The binder covers a stretch of helices and loops toward the C-terminal end of a DUF6933 domain-containing protein from Macrococcus. This surface mixes methionines and aromatic rings with polar and charged side chains. The binder itself is a helical miniprotein of 63 residues.

Target sequence: MIINPTVKAMPLFSAIPKVKDIEASKAYCNENPIYSWHANYYTVNRKKILFLVNDLTLLTIVIQDVNAESKKYLDHLIRDSIFKILMSCGIAPDKIERYMDNANEILIGKGHKRNITSIVTQNIMMAETFEYHDLLWAELMDFCNNMIFSTTNYVKPIDKTIEVFEEL

Starting binder: SRLFRIFFELHRALQREYFPDGSQLPPSTYNSPEFQAAFAELQAAWDALLKELERERRRRRRR

Structure prediction before any mutation:
């Protein structure tokens, strides 16, 4: 599995091995977009909030309070967060296990898809709005995963996730 | 705040009409003039909200 941070977000991933060949990593992500995520963060109350968006499904994951301690095991936090959101989508456990087995190694690539990076940025800006209106993180994730995009023929990220995982 | 409420009201209205119970309608529904007009209005409200948030972000420096 490849995580593709922005230049700004790259320092959060210092404990995770980088890909050896960026061009080969981009090719892999293009052939296997379900195993590719784009990432950025924003800061609220001195806490870094990490956003990941899946390249195929546009499914959004939020990891709260990435700090000097938690970044040492950020790969475990990412895997746990992916597992939890797939369970919450109602994906069959055997399909989740199959995805996680094929994604057992996390490597750090580089942000390379403008459309996905733009969605990450929009989700972060929406998080700033939710903070201003005292809305919960669960409400933010639900909103992000039910957004409608013309690029997916108006299929919501949560529904695309269910559809794709049925074929795994 | 007003832009936030407009956007979310439009988002909820579109969801209720075109995604009943969270389910997709037939794909031809989303090619209709009615849906395309509703989606364009939602996109315009989103763009207005993003512009306001960008102005606020420039006034609030995070360190």
């Amino acid at each position: 599995m490849i995580i593709n941070p922005t230049v700004k977000a790259m320092p959060l991933f210092s404990a995770i091995p980088k890909v050896k060949d960026i061009e080969a990593s981009k090719a892999y992500c293009n052939e296997n977009p379900i195993y590719s995520w784009h990432a950025n963060y924003y800061t609220v109350n001195r806490k870094k909030i990490l956003f990941l968006v899946n390249d195929l499904t546009l499914l959004t994951i939020v990891i709260q309070d990435v700090n000097a301690e938690s970044k040492k095991y950020l790969d475990h936090l990412i895997r746990d967060s992916i597992f939890k959101i797939l369970m919450s989508c109602g994906i069959a456990p055997d399909k989740i296990e199959r995805y996680m087995d094929n994604a057992n190694e996390i490597l750090i690539g580089k942000g390379h898809k403008r459309n996905i990076t733009s969605i990450v940025t929009q989700n972060i800006m929406m998080a700033e709005t939710f903070e201003y209106h005292d809305l919960l993180w669960a409400e933010l994730m639900d909103f992000c995963n039910n957004m409608i995009f013309s690029t997916t023929n108006y299929v919501k990220p949560i529904d695309k996730t269910i559809e794709v995982f049925e074929e795994l | 705040s007003r832009l936030f409420r407009i956007f979310f009201e439009l988002h909820r209205a579109l969801q209720r009409e075109y995604f009943p119970d969270g389910s997709q309608l037939p794909p031809s529904t989303y090619n209709s003039p009615e849906f395309q007009a509703a989606f364009a209005e939602l996109q315009a409200a989103w763009d207005a909200l993003l512009k306001e948030l960008e102005r606020e972000r420039r006034r609030r420096r995070r360190r």

All structures and binding changes here are computed from predicted interfaces, and none is measured. Each variant is built on the best design so far, called the template, and compared with it. Swaps always refer to binder residues.

## Variant 1: Phe4Leu/Phe39Met

Phe4 lies in the binder's first helix and Phe39 in its third. The starting design has no reliable placement on the target, so neither has known partners. Against this template, the variant is predicted to bind more weakly. Its placement is also uncertain, leaving no contacts to explain the loss. Both swaps are dropped.

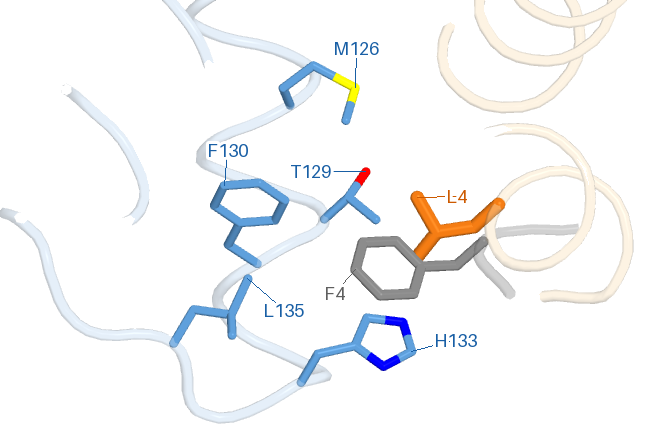
Phe4Leu near target Met126, Thr129, Phe130, His133 and Leu135, with the old side chain gray, the new one orange and target residues blue. Dashes in these pictures mark polar contacts in a single prediction; the discussion ignores those that don't recur across predictions.

## Variant 2: Ser23Gly/Leu42Phe

Ser23 sits in a loop and Leu42 in the third helix, again without known partners. Introduced into the template, the pair produces a predicted gain in binding. The binder now takes a definite position: the Gly23 backbone hydrogen-bonds to target Asp159, and Phe42 rests against target Met147. Glycine may let the loop bend toward the aspartate, and a broad ring suits methionine's polarizable sulfur, but the two effects cannot be separated. This becomes the template.

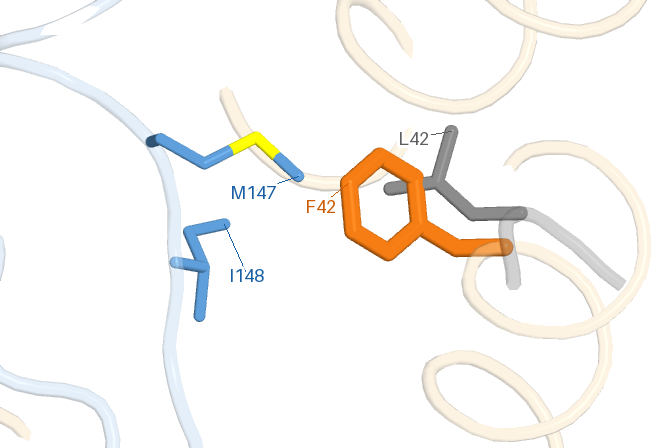
Leu42Phe beside target Met147 and Ile148.

## Variant 3: Phe19Leu/Arg57Trp

Loop residue Phe19 leans on target Ile148, while Arg57, late in the third helix, forms a salt bridge with target Glu128. In this variant, the modelled bond with the target is weaker than in the template, and the placement becomes uncertain again. The lost ring, the lost charge or the bulk of tryptophan could each be responsible. Neither swap is kept.

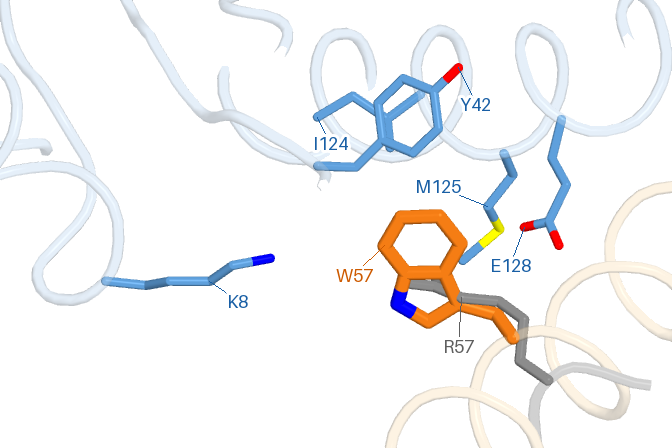
Arg57Trp with target Lys8, Tyr42, Ile124, Met125 and Glu128.

## Variant 4: Arg57Tyr

Here only the arginine that pairs with target Glu128 changes. Variant and template are predicted to bind about the same. Tyr57 finds no lasting partner, while binder Trp46 picks up target Phe143. The salt bridge seems dispensable, perhaps because water competes for charges at the edge of an interface. The template keeps Arg57.

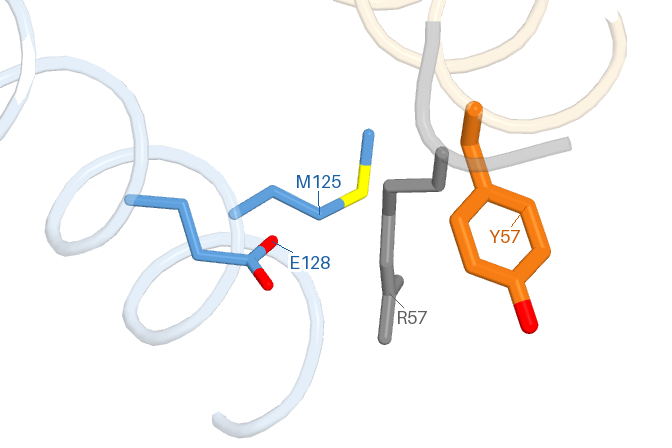
Arg57Tyr near target Met125 and Glu128.

## Variant 5: Phe39Met

In the template, Phe39 nestles among target Ile148, Ser150 and Tyr154. On its own, Phe39Met produces a computed loss in binding, and the complex no longer has a dependable arrangement. Methionine is hydrophobic too, but its flexible chain probably cannot replace a flat, rigid ring against these residues. Phe39 stays.

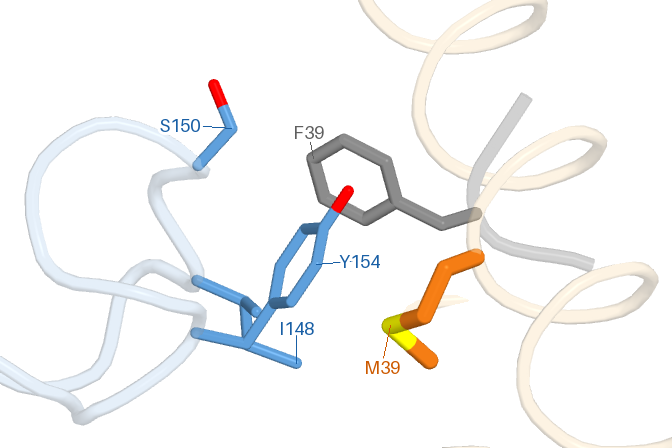
Phe39Met among target Ile148, Ser150 and Tyr154.

## Variant 6: Phe39Leu

The same ring, facing target Ile148, Ser150 and Tyr154, now becomes leucine. The predicted bond is far weaker than in the template, and the placement is again unresolved. Two nonaromatic hydrophobic residues have now fallen short here, suggesting that shape matters as well as greasiness. Short, branched leucine may fill the space even less well than methionine. The swap is dropped.

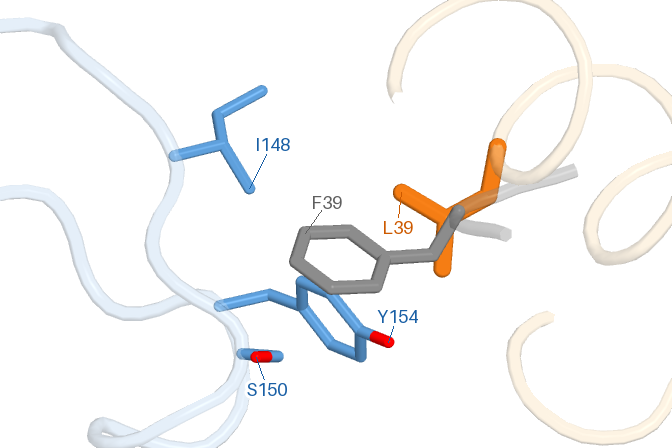
Phe39Leu with target Ile148, Ser150 and Tyr154.

## Variant 7: Leu50Asn

Leu50, in the third helix, touches target Gln122 and Met125. With asparagine in its place, expected binding is about equal to the template's. Asn50 retains Met125, binder Trp46 shifts from target Met147 to Met125, and binder Phe4 reaches target Leu135. The position appears to tolerate a small, neutral polar group, possibly because other residues adjust. The template is unchanged.

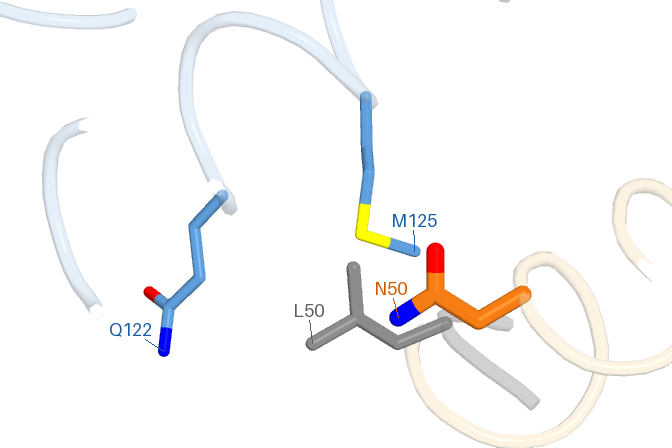
Leu50Asn next to target Gln122 and Met125.

## Variant 8: Phe35Trp/Phe39Leu/Phe42Met

These rings line the third helix: Phe35 meets target Tyr154, Phe39 meets Ile148, Ser150 and Tyr154, and Phe42 meets Met147. Together, the swaps produce a large predicted loss in binding, with no trustworthy placement. Phe39Leu alone already causes a large loss, so little can be concluded about the other two. All are discarded.

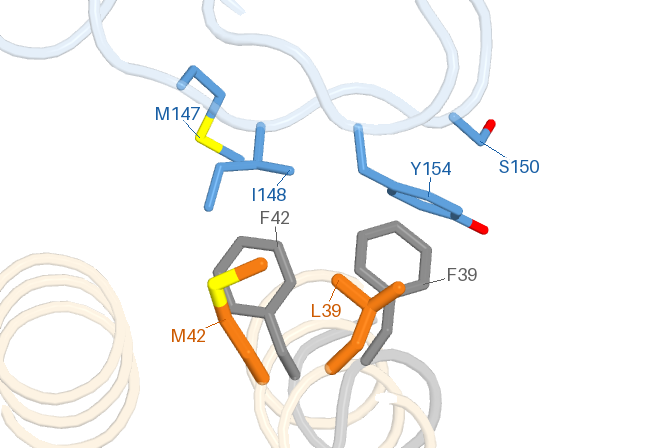
Phe39Leu and Phe42Met facing target Met147, Ile148, Ser150 and Tyr154.

## Variant 9: Phe19Val/Tyr30Phe

Phe19 contacts target Ile148, and Tyr30, in the second helix, lies against target Asn153 and Tyr154. The variant's computed bond is weaker than the template's, and its position is unsettled. Valine may be too short to reach Ile148, echoing the earlier variant with Leu19, but the missing tyrosine hydroxyl could also matter. The template stands.

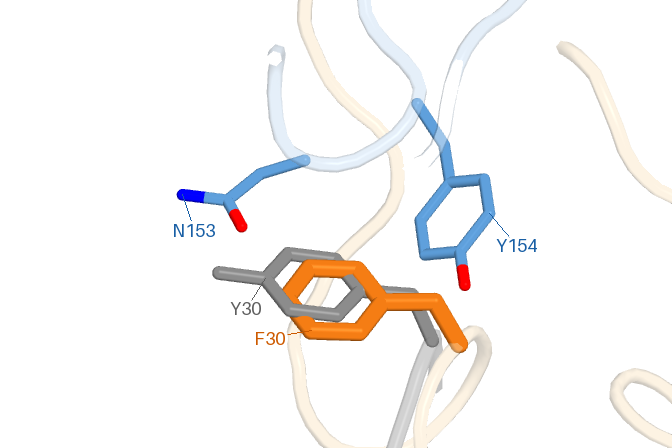
Tyr30Phe beside target Asn153 and Tyr154.

## Variant 10: Phe7Ile/Glu56Ala/Arg57Gln

Phe7, in the first helix, touches target Met126, Phe143 and Met147. Glu56 has no regular partner, and Arg57 pairs with target Glu128. Variant and template bind about equally in the prediction. Ile7 keeps only Phe143, Ala56 stays free and Gln57 just grazes Glu128. Binder Leu14 loses target Ile148, while binder Phe4 and Trp46 gain target Leu135 and Phe143 respectively, which may compensate. Once more the salt bridge looks optional. Nothing is carried forward.

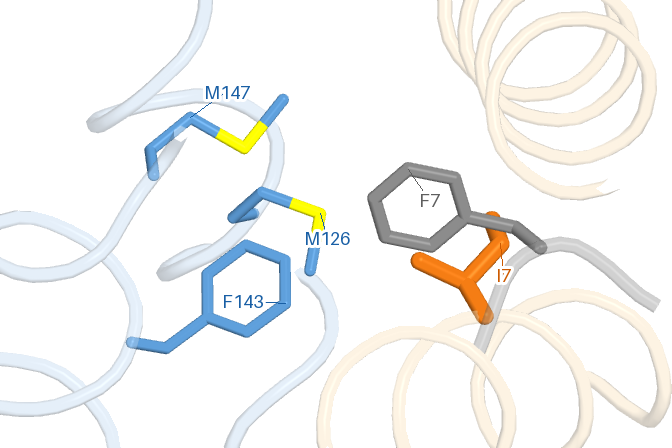
Phe7Ile with target Met126, Phe143 and Met147.

## Variant 11: Leu53His

Leu53 rests on target Met125 and Thr129 from the third helix. Histidine here produces no clear net change in predicted binding. His53 hydrogen-bonds to target Glu128 and touches Tyr132, and binder Phe4, Leu49 and Arg60 gain contacts. However, binder Trp46 and Leu50 both leave target Gln122, and Trp46 also leaves Met147. The gains seem to offset the losses, so a new hydrogen bond need not bring an advantage. Leu53 remains.

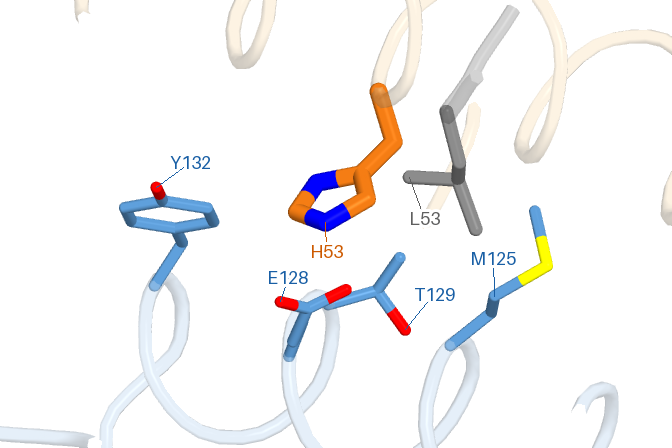
Leu53His near target Met125, Glu128, Thr129 and Tyr132.

## Variant 12: Trp46Tyr

Trp46, midway along the third helix, hydrogen-bonds to target Gln122 and presses against Gln122, Met126 and Met147. In the tyrosine variant, the predicted bond is stronger than in the template. Tyr46 preserves all these interactions, and binder Leu49 now reaches target Met126. The slimmer ring still offers an aromatic face and a polar group, and may let the helix seat more snugly. This is the new template.

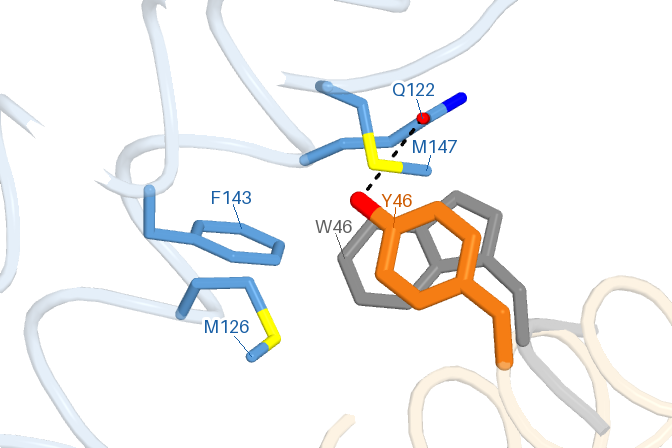
Trp46Tyr among target Gln122, Met126, Phe143 and Met147.

## Variant 13: Tyr30Phe/Leu50Glu

Tyr30 lies against target Asn153 and Tyr154, and Leu50 against target Gln122 and Met125. Compared with the template, the variant is expected to bind more weakly. Phe30 keeps its partners, while Glu50 keeps only Met125. Binder Tyr46 loses its Gln122 hydrogen bond and its Met147 contact, and binder Phe39 loses target Ser150, despite some new contacts along the third helix. Since neutral asparagine is tolerated at position 50, the charge may be disruptive. Yet both variants containing Phe30 are predicted to be weaker, so the cause stays open. Neither swap is adopted.

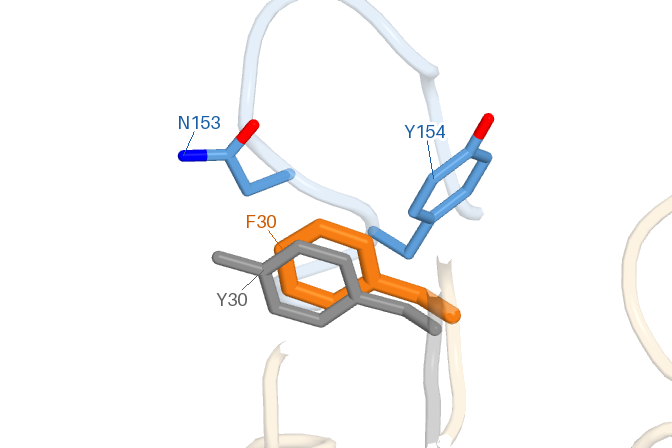
Tyr30Phe against target Asn153 and Tyr154.

## Variant 14: Arg12Lys

Arg12, in the first helix, makes no persistent contact with the target. Introduced into the template, lysine produces a computed gain in binding. Lys12 has no partner either. Binder Phe8 gains target Leu135, Phe39 loses target Ser150, and Tyr46 packs less closely with target Gln122. These contacts do not explain the gain. The variant becomes the template.

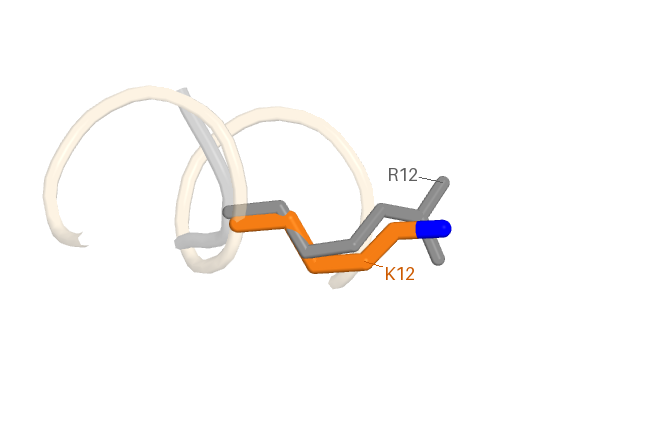
Arg12Lys, with no target residue close enough to be drawn.

## Variant 15: His11Asn/Phe19Tyr/Gln24Ile

His11, in the first helix, touches target Phe143. In the loop, Phe19 contacts target Ile148 and Lys156, while Gln24 touches target Val155 and hydrogen-bonds to Glu163. The variant's modelled bond is stronger than the template's.

Tyr19 keeps the ring's contacts and adds a hydrogen bond to the backbone of target Tyr154. Ile24 trades its predecessor's hydrogen bond for packing against Val155 and Glu163, and Asn11 only brushes Phe143. Binder Gln15 gains target Ile148 and Phe39 regains Ser150, while Phe7, Phe8 and Tyr46 shed some contacts. A better anchored loop is a plausible reason, though no single swap can take the credit. All three enter the template.

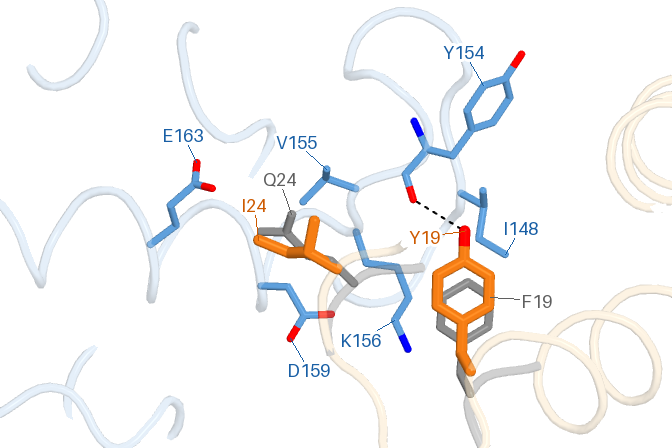
Phe19Tyr and Gln24Ile with target Ile148, Tyr154, Val155, Lys156, Asp159 and Glu163.

## Variant 16: Arg5Leu/Phe8Met/Asp47Glu

Phe8, in the first helix, meets target Met126, Phe130 and Phe143, whereas Arg5 and Asp47 have no steady partners. Variant and template are predicted to bind about the same. Leu5 and Glu47 remain unengaged. Met8 holds both target rings but loses Met126, which binder Phe4 and Phe7 take up. Neighbors apparently cover for one another on this hydrophobic patch. The swaps are not kept.

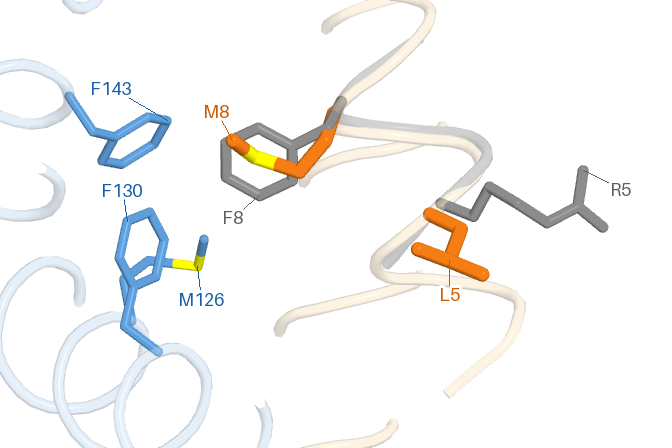
Phe8Met and Arg5Leu, shown with target Met126, Phe130 and Phe143.

## Variant 17: Leu14Met

Leu14 reaches target Ile148 from the first helix. The swap produces essentially no change in expected binding. Met14 keeps that contact, although binder Gln15 loses its own with Ile148. Either hydrophobic chain seems adequate here, and the template keeps leucine.

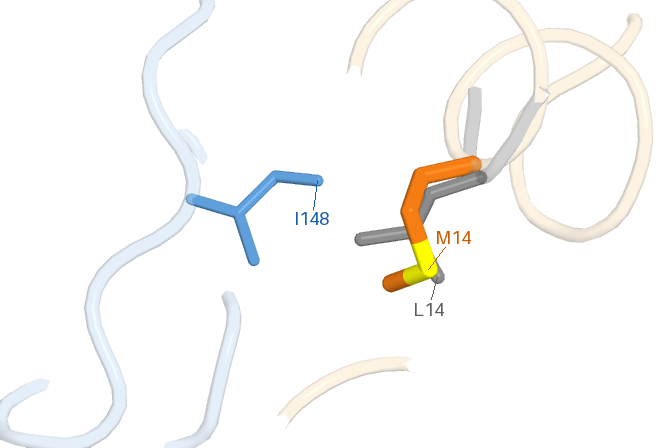
Leu14Met beside target Ile148.

## Variant 18: Arg5Leu/Leu14Met/Glu17Arg

Of these first-helix residues, only Leu14 has a regular partner, target Ile148. The computed bond is about as strong as in the template. Contacts shift just as with Leu14Met alone, and Leu5 and Arg17 stay clear of the target. Their charge changes probably matter little for that reason. The template is retained.

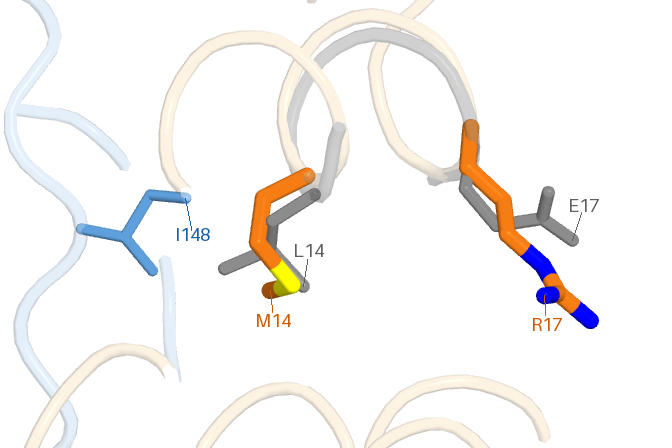
Leu14Met and Glu17Arg, shown with target Ile148.

## Variant 19: Phe35His/Leu53Lys/Arg60Asn

Phe35 touches target Tyr154, Leu53 touches target Met125 and Thr129, and Arg60, in the binder's tail, forms a salt bridge with target Glu128. Against the template, the variant is predicted to bind far more weakly. His35 still meets Tyr154, Lys53 touches Met125 and Glu128 without forming a salt bridge, and Asn60 disengages. Binder Phe7 gains target Met126, and Gln15 loses Ile148. Making two hydrophobic contacts polar while removing a charge pair may be too much at once, but the individual costs are unknown. The swaps are dropped.

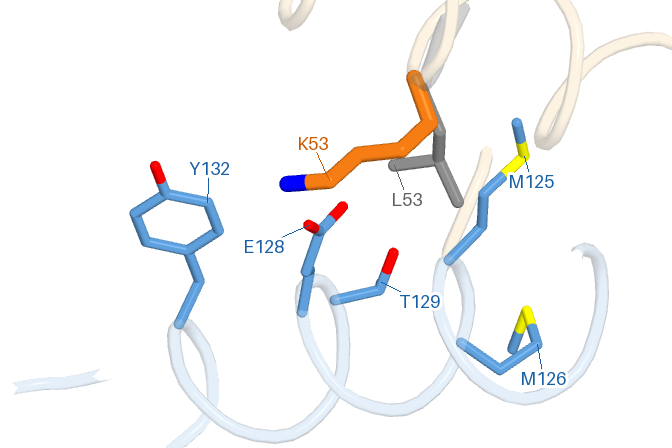
Leu53Lys near target Met125, Met126, Glu128, Thr129 and Tyr132.

## The resulting design

The best design overall is variant 15, which carries His11Asn/Arg12Lys/Phe19Tyr/Ser23Gly/Gln24Ile/Leu42Phe/Trp46Tyr. Its predicted binding is far better than the start's, and its interface is modelled with confidence.

Final binder: SRLFRIFFELNKALQREYYPDGGILPPSTYNSPEFQAAFAEFQAAYDALLKELERERRRRRRR

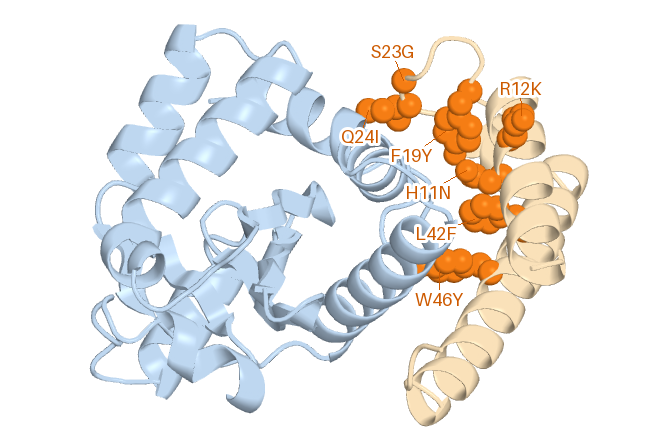
The whole final complex, with the target pale blue, the binder pale orange and side chains that differ from the start as orange spheres.

## What this target wants

The predictions favor aromatic rings around the target loop from Met147 to Lys156. The clearest case is binder Phe39, against target Ile148, Ser150 and Tyr154. Binder Tyr30, Phe35 and Phe42 flank it, though none is tested alone. At binder position 46, tyrosine is preferred to tryptophan, lying on target Met126 and Met147 while hydrogen-bonding to Gln122.

In the binder's loop, the favored combination is Tyr19 bonding to the target backbone, Gly23 approaching target Asp159, and Ile24 against target Val155. Binder Gln15 and Gln36 add hydrogen bonds nearby. Binder Phe4, Phe7 and Phe8 cover the patch around target Phe130 and Phe143, where other hydrophobic side chains appear tolerable at positions 7 and 8, as at 14. Leucines at binder positions 49, 50 and 53 cover target Met125 and Met126, with some room for neutral polar residues at 50 and 53. Binder Arg57 seems replaceable, and Lys12 is favored for unclear reasons.

Above all, the predictions argue against leucine or methionine at binder position 39. With less certainty, because the swaps come in groups, they also discourage small aliphatic residues at 19, loss of the Tyr30 hydroxyl, charges at 50 or 53, and giving up Phe35 or the salt bridge between binder Arg60 and target Glu128.